# Mutating a minibinder against a MaoC-like protein

The target is a MaoC-like domain-containing protein from Actinomycetes.

Target sequence: MTTSPRSQAASAPPPGPVVLDVTPDLVARWADVVDDHNPLHLDPQFAAGTPFGAPIAHGSLVFALACDAAQAAGAGDGTLAVRFTAPVPVGSRLVVGTGPDGAPDVRCGADQPVRVTLTRRSTS

Starting minibinder sequence: MIIFTFHIKIILKDGGSIYIPIEARNFLEGRRKLRKYIRKNKLDVKSIIFLSADIEERPKNALQ

The predicted pose of the binder on its target:
């Protein structure tokens, strides 16, 4: 019996979904990166007095993850639109994958806190 | 090479809004350019919203 060299069928270069734990330390480091130290993201006592009740991640963090995911999935020329529909609490686990149309799919448990659409530019 | 054009809304403390496109190779470069724009124009910013990003795949342009 011969060894079976297997050629993998060509498929999307990126691997499966990326899992990110949105820890307080990650959010604190992100605050430094984007120069946004709003206590809504950093201070549990401050956040408890808001409708969110607890600290939430920066929208810019989630936006950047969506951009990175689109780039990793090999998005060509087009427009990535990002709509925030729910907050991402600090302490959550995000799962960032690619939906059937190639747009990033950002999930937090059963929720989809960011709706991402990708409109491709067609040249033909 | 991937070039993003980030479409950003800046909300000012006086209630006004500025919409600005920023080209960059990645989000962090774009954010740094935005900081420079805010400082140069002495904007009193209440909040910043990243609305969308155009993605353009360019060949190795200028250098072929």
């Amino acid at each position: 019996m011969t060894t079976s060299p297997r050629s993998q069928a060509a498929s999307a270069p990126p691997p499966g979904p990326v899992v990110l734990d949105v820890t307080p330390d990650l959010v604190a480091r992100w605050a430094d990166v984007v120069d946004d130290h709003n206590p809504l993201h950093l201070d549990p006592q401050f956040a408890a007095g808001t409708p969110f009740g607890a600290p939430i991640a920066h929208g810019s963090l989630v936006f950047a993850l969506a951009c990175d995911a689109a780039q990793a999935a090999g998005a060509g020329d087009g427009t990535l639109a990002v709509r925030f529909t729910a907050p991402v609490p600090v302490g959550s686990r995000l799962v960032v994958g690619t939906g059937p149309d190639g747009a990033p799919d950002v999930r937090c448990g059963a929720d989809q806190p960011v709706r991402v659409t990708l409109t491709r530019r067609s040249t033909s | 090479m991937i070039i993003f054009t980030f479409h950003i809304k800046i909300i000012l403390k006086d209630g006004g809004s500025i919409y600005i496109p920023i080209e960059a190779r990645n989000f962090l470069e774009g954010r740094r350019k935005l900081r420079k724009y805010i400082r140069k124009n002495k904007l009193d910013v209440k909040s910043i919203i990243f609305l969308s990003a155009d993605i353009e795949e360019r060949p190795k342009n200028a250098l072929q």

Every structure and outcome described here is a computational prediction, and none has been measured in the laboratory.

## 1. F4Y+F6L+L28I+R31M

F4Y+F6L+L28I+R31M underperforms the starting design in silico. On the binder's first strand, F4 rests against target C67 and Q71, whereas the more polar tyrosine only grazes Q71. L6 still reaches target F63.

In the binder's helix, I28 shifts from target W30 to V33. M31 touches target V34 and S60 but lacks arginine's hydrogen bond to the V34 backbone. Binder R35 also loses its polar contacts, while R32 picks up bonds to the target backbone. With so much rearranged, no single mutation can be blamed.

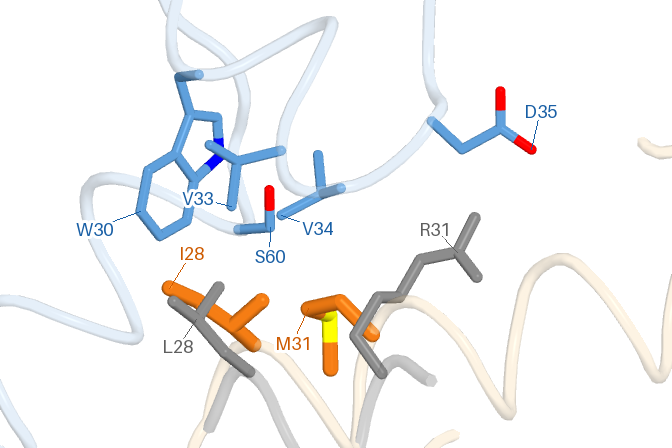
R31M and L28I near target W30, V33, V34 and S60, with old side chains in gray, new ones in orange and target residues in blue. Only one of the repeated predictions is pictured each time, with dashes for its possible hydrogen bonds; the text goes by what most predictions agree on, which may be fewer bonds.

## 2. I2T+F27V+L28W+R35M

The predicted effect of I2T+F27V+L28W+R35M is negative. T2 adds a hydrogen bond to target Q71, and W28 spreads over target W30 and V33. However, the small V27 no longer reaches target W30, and neutral M35 gives up both a salt bridge to target D35 and a hydrogen bond to the target V33 backbone. These losses along the binder's helix plausibly outweigh the gains.

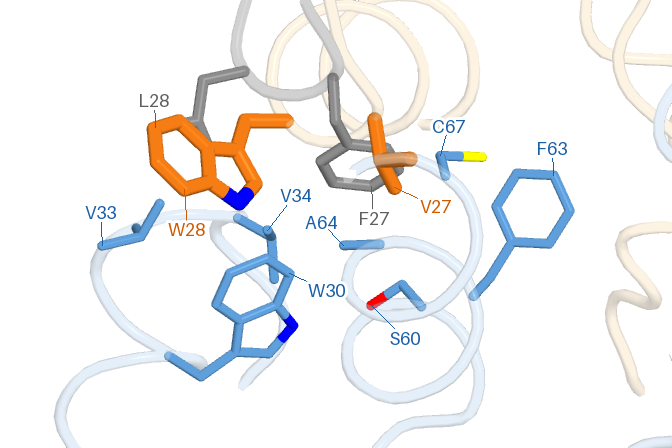
F27V and L28W beside target W30, V33, F63 and A64.

## 3. F27Y+E56P

F27Y+E56P falls far below the starting design in silico. The mutant cannot be placed reliably, so only the old contacts offer clues. Binder F27 sits among target W30, F63 and A64, where an added hydroxyl might be buried without a partner. Binder E56 hardly contacts the target, but proline could distort the third strand, whose neighboring residues bond to target G78 and D77.

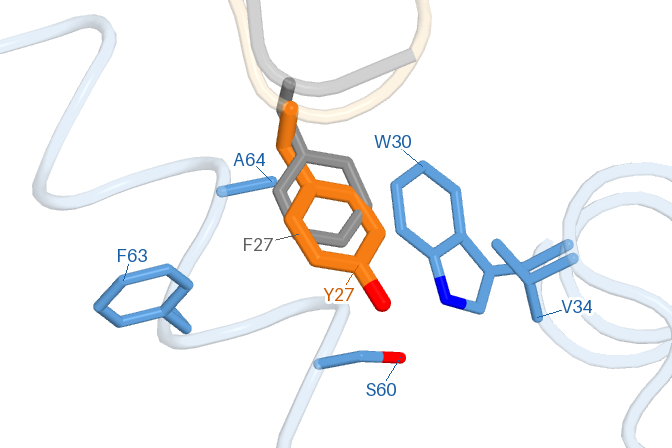
F27Y among target W30, V34, S60, F63 and A64.

## 4. L51M+A53H+D54V+E57H

For L51M+A53H+D54V+E57H, the predicted effect is strongly negative, and the binding geometry becomes uncertain. All these positions lie on the binder's third strand. L51 makes little contact, but A53 pairs backbone to backbone with target L80, D54 hydrogen-bonds to target T79, and the E57 backbone bonds to target D77. A bulky H53 may crowd this pairing, while V54 has no polar side chain to offer.

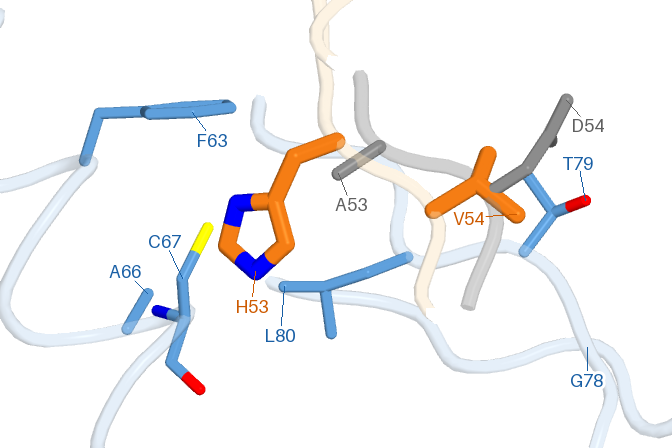
A53H and D54V, overlaid on the earlier design's pose, near target F63, T79 and L80.

## 5. F6Y+R35K

F6Y+R35K underperforms badly in silico, yielding no dependable model of the complex. Tyrosine adds a hydroxyl where binder F6 meets the nonpolar ring of target F63. Lysine keeps the charge of binder R35 but lacks its branched guanidinium group, which is well suited to engaging target D35 and the V33 backbone together. Either seemingly conservative mutation could be responsible.

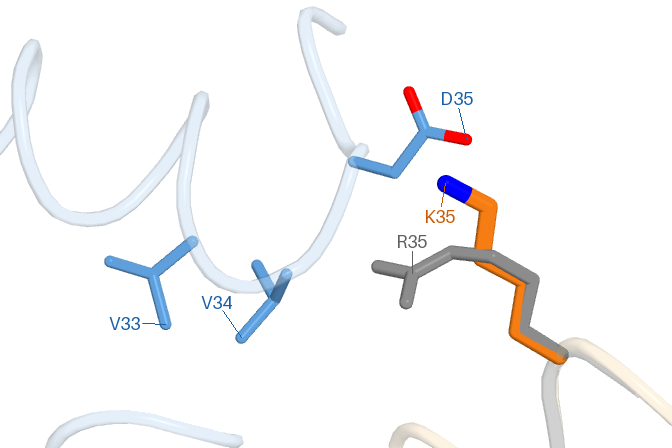
R35K, superimposed on the earlier design's pose, beside target V33, V34 and D35.

## 6. F6T+E56A

A large negative effect is also predicted for F6T+E56A, whose position on the target is unresolved. Threonine is short and polar, a poor substitute for the ring that lies against target F63. Since binder E56 only brushes target D77, F6T is the likelier cause, although the pair does not isolate it.

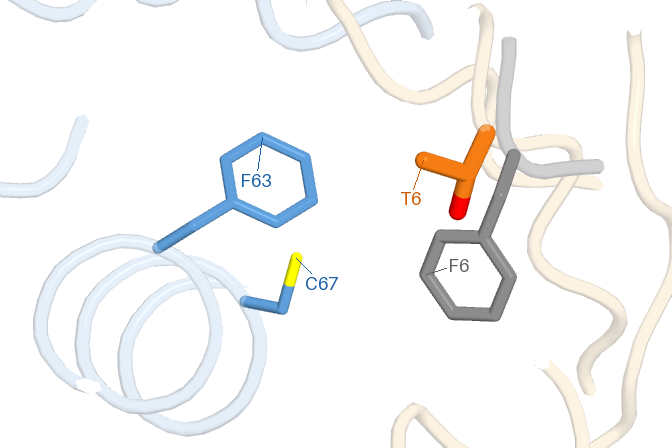
F6T next to target F63 and C67.

## 7. V45P+S52N

V45P+S52N outperforms the starting design in silico and becomes the running best, so both mutations are carried forward. On the third strand, S52 scarcely reaches target F63 and L80. The longer asparagine settles against target T79 and A81, which may reinforce the adjacent strand pairing. Binder position 45 lies in a loop and has no lasting target contact before or after. Proline might stiffen that loop, but the contacts cannot show whether it helps.

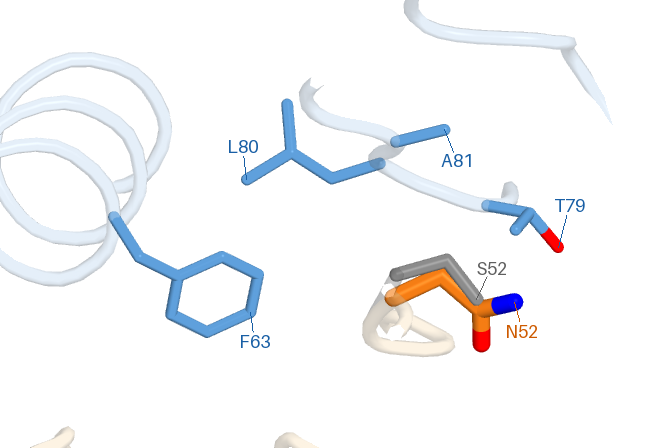
S52N alongside target F63, T79, L80 and A81.

## 8. R35K+K46F

Against the new running best, R35K+K46F has a negative predicted effect. K35 makes no stable contact, forfeiting arginine's links to target V33 and D35, so positive charge alone appears insufficient. Binder position 46 stays off the target as either lysine or phenylalanine. Elsewhere, binder I55 gains contact with target L80, while binder N52 loses target A81.

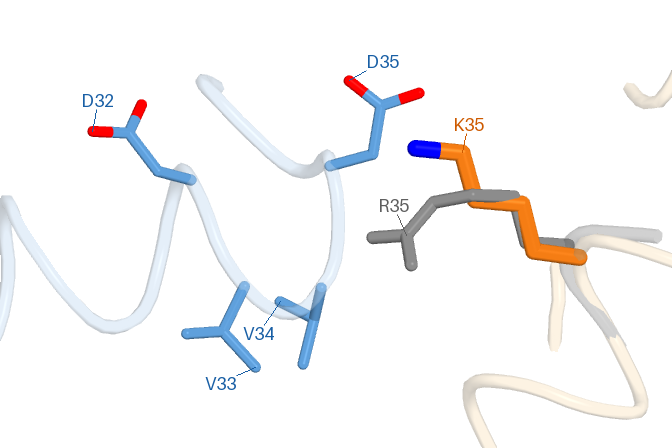
R35K facing target D32, V33, V34 and D35.

## 9. L28M+R31V

L28M+R31V outperforms the running best by a wide margin in silico, and both mutations are kept. M28 moves from target W30 to V33. In the preceding design, R31 bonds to the target V34 backbone and forms a salt bridge with target D35. Valine trades these for nonpolar packing against target V33 and V34, and binder R35 loses its salt bridge too.

New contacts appear on the third strand: S47 hydrogen-bonds to target N38, and I48 both leans on target D36 and bonds to it through its own backbone. A compact residue at 31 may let the binder seat closer to this target loop, though M28 could share the credit.

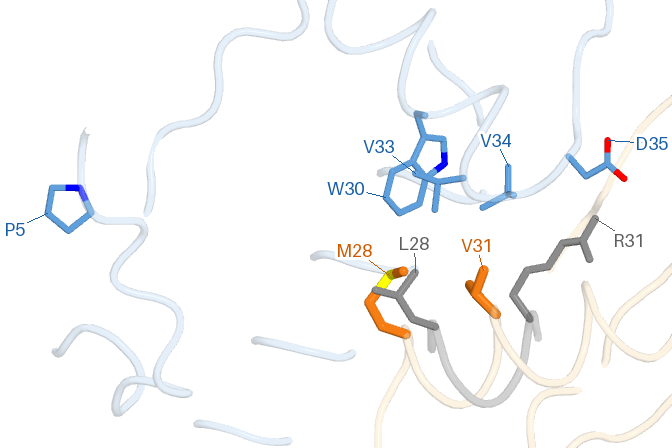
R31V and L28M near target W30, V33, V34 and D35.

## 10. R35L+A53D

The prediction for R35L+A53D is strongly negative, with no trustworthy placement on the target. In the running best, R35 hydrogen-bonds to the backbone of target D32 and V33, which a leucine side chain cannot do. Binder A53 is tucked against target F63, so aspartate would probably bury a charge beside an aromatic ring and disturb the pairing with target L80.

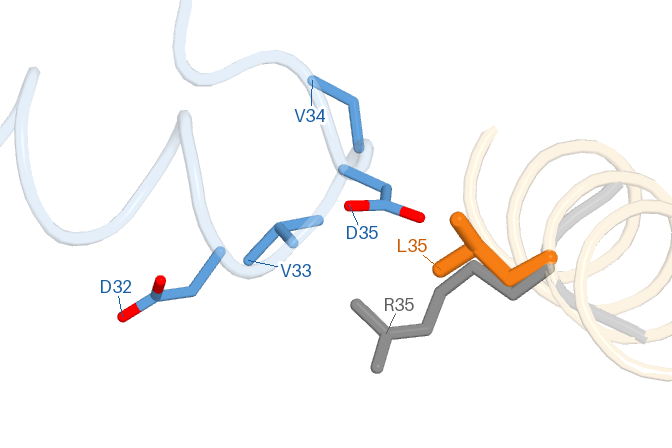
R35L, mapped onto the earlier design's pose, by target D32, V33, V34 and D35.

## 11. F6W+F27M

In silico, F6W+F27M severely underperforms the running best, and its new contacts cannot be read with confidence. Binder F6 and F27 share a hydrophobic patch: both touch target F63 and C67, and F27 also reaches target W30 and A64. Tryptophan may be too large at 6, and flexible methionine may fill the space at 27 less well than a flat ring.

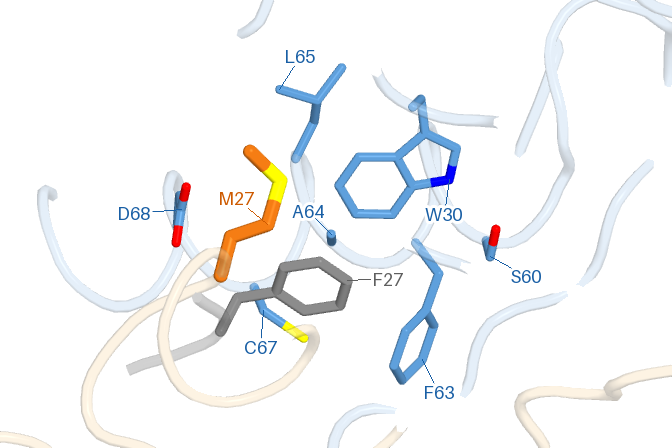
F27M surrounded by target W30, F63, A64 and C67.

## 12. I2V+F27L

I2V+F27L likewise has a large negative predicted effect and leaves the docking uncertain. Valine shortens binder I2, which now touches target G74, and leucine removes the aromatic ring at 27. Given the broad reach of binder F27, its replacement is the stronger suspect, suggesting that shape matters here as well as hydrophobicity.

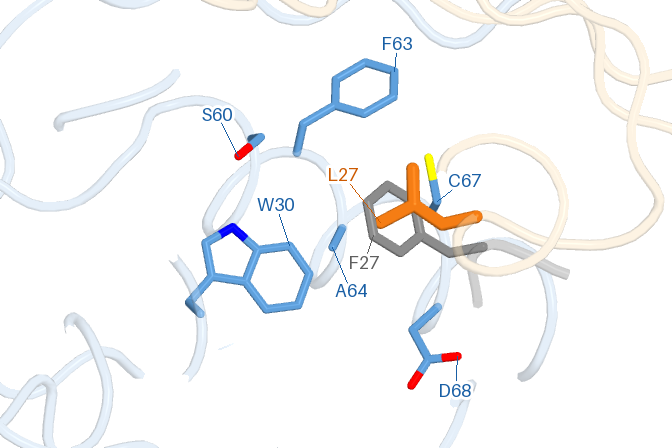
F27L amid target W30, F63, A64 and C67.

## 13. F4W+K40E+K46F+E56Y

The predicted effect of F4W+K40E+K46F+E56Y is positive, and this mutant takes over as the running best. W4 retains packing on target C67 and hydrogen-bonds to target Q71, a combination that suits an indole ring with its NH group. Y56 lies along target R121, where glutamate had only skimmed target D77. Position 40, in the binder's helix, remains out of contact.

F46 now rests on target N38 and P39 and pairs with the N38 backbone. The same mutation found no steady contact in mutant 8, so its value may depend on the closer approach to this loop that came with L28M+R31V.

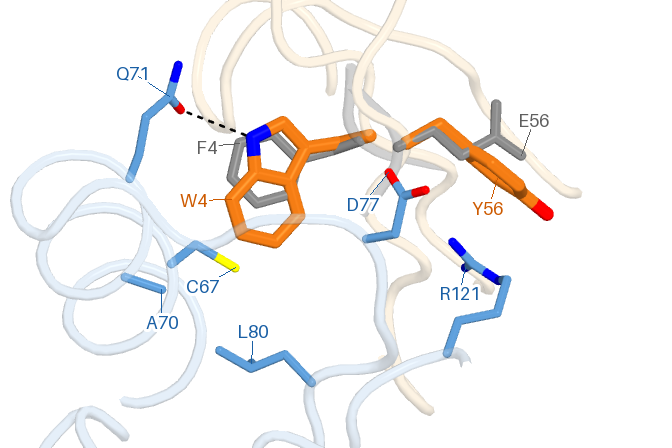
F4W and E56Y with target C67, Q71, D77 and R121.

## 14. N52S+Y56E

N52S+Y56E, which restores the starting residues at both positions, underperforms in silico. Serine lets go of target T79 and A81, and glutamate loses the packing on target R121, forming no salt bridge despite its opposite charge. Binder W4 and R25 also lose their hydrogen bonds to target Q71. This supports keeping N52 and Y56 as a pair, without separating their contributions.

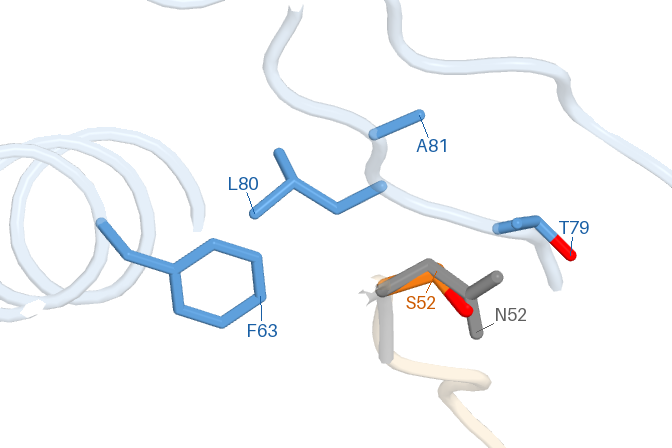
N52S opposite target F63, T79, L80 and A81.

## 15. W4F+I48V+A53V+Y56R

W4F+I48V+A53V+Y56R has a strongly negative predicted effect. F4 still touches target Q71 but loses the hydrogen bond and the contact with target C67. R56 leaves target R121, perhaps repelled by the like charge. V48 preserves the contacts with target D36, and V53 even adds packing on target L80. Yet binder V31, R35 and I55 all shed contacts, hinting at a wider loosening that cannot be assigned to one mutation.

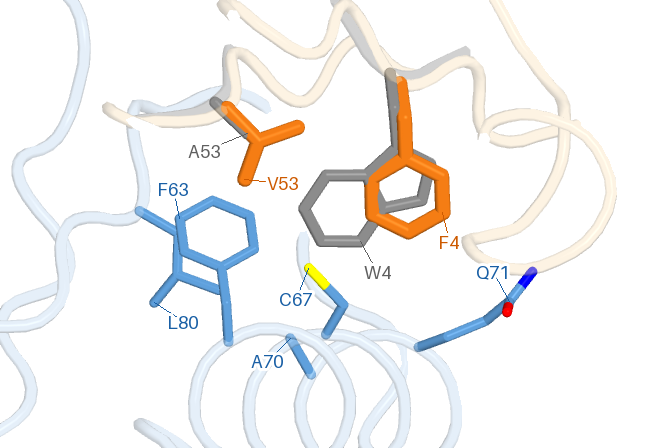
A53V and W4F near target F63, C67, Q71 and L80.

## 16. F46K+F50Y

F46K+F50Y trails the running best in silico. Lysine gives up the packing on target N38 and P39 along with the backbone pairing. Nearby, binder P45 loses target D35, and binder S47 switches its hydrogen bond from target D36 to N38. Y50 keeps the contacts with target S60 and F63, which points toward F46K, although a cost from the new hydroxyl remains possible.

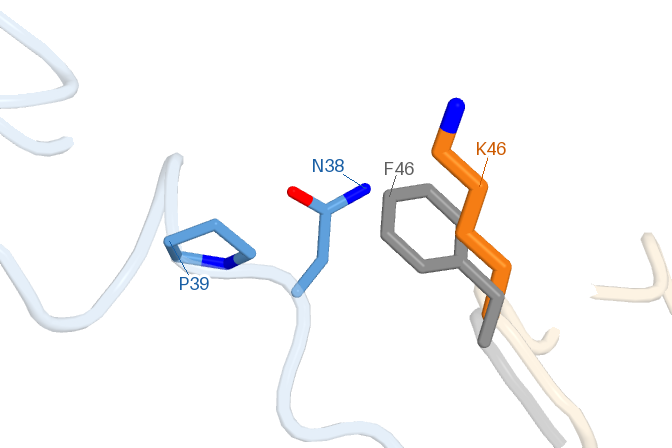
F46K beside target N38 and P39.

## 17. R35E+Y56K

With R35E+Y56K, the predicted effect is negative. Both mutations put a charge near a like charge. E35 cannot donate arginine's hydrogen bonds to the backbone of target D32 and V33, and it withdraws from the acidic target D35. K56 sits close to the positive target R121, replacing aromatic packing with likely repulsion.

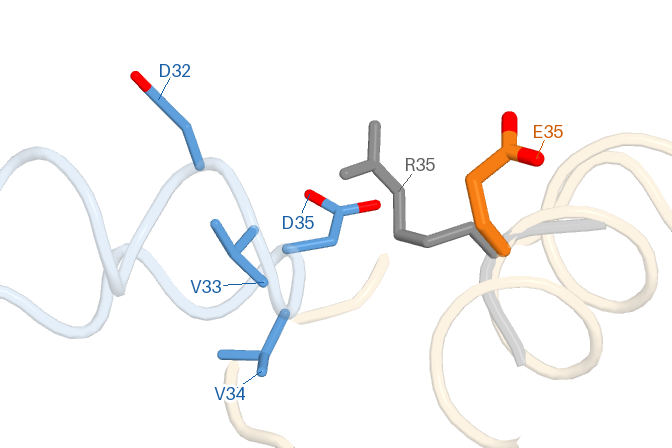
R35E near target D32, V33, V34 and D35.

## 18. N26L+F27A

N26L+F27A underperforms the running best in silico. Binder loop position 26 only brushes target Q71 either way. A27 keeps target A64 but loses W30, F63 and C67, probably leaving a gap. Binder F6 also slips off target F63, and binder F46 loses its backbone bond to target N38. New packing by binder M28 and R35 may partly compensate, but the contacts do not establish why this mutant suffers less than those carrying F27L or F27M.

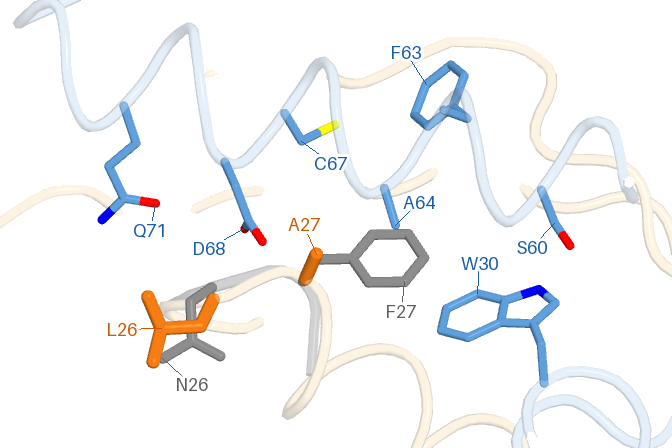
F27A and N26L with target W30, F63, A64, C67 and Q71.

## The best design and what the predictions favor

Mutant 13 is the overall best, carrying F4W+L28M+R31V+K40E+V45P+K46F+S52N+E56Y. It far outperforms the starting design in silico, and its interface is predicted with confidence.

Final sequence: MIIWTFHIKIILKDGGSIYIPIEARNFMEGVRKLRKYIRENKLDPFSIIFLNADIYERPKNALQ

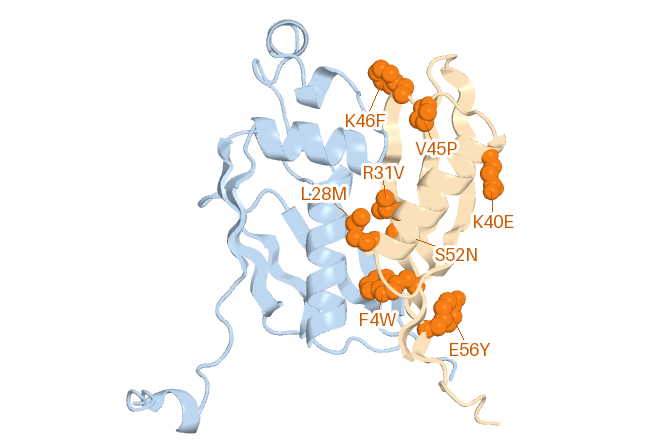
The final complex, with the target in pale blue, the binder in pale orange and side chains that differ from the start as orange spheres.

Because mutations always came in groups, preferences at single positions are inferences. At the center, the predictions favor phenylalanines at binder positions 6, 27 and 50, gathered around target F63. Every mutant that replaces one underperforms, even with another hydrophobic residue. Beside them, tryptophan at 4 combines packing on target C67 with a hydrogen bond to target Q71.

Along the binder's helix, the favored pattern is nonpolar M28 and compact V31 against target V33 and V34, with arginine at 35 bonding to the target backbone. Mutants with lysine, methionine, leucine or glutamate at 35 all fare worse.

The binder's third strand supplies backbone hydrogen bonds to target D36 and N38 at one end and target D77, G78 and L80 at the other. The predictions favor supporting these with aromatic rings at binder positions 46 and 56, asparagine at 52, a small alanine at 53 and a polar aspartate at 54. They argue against proline within this strand, bulk or charge at 53, added polar groups around target F63, and like charges facing target D35 or R121.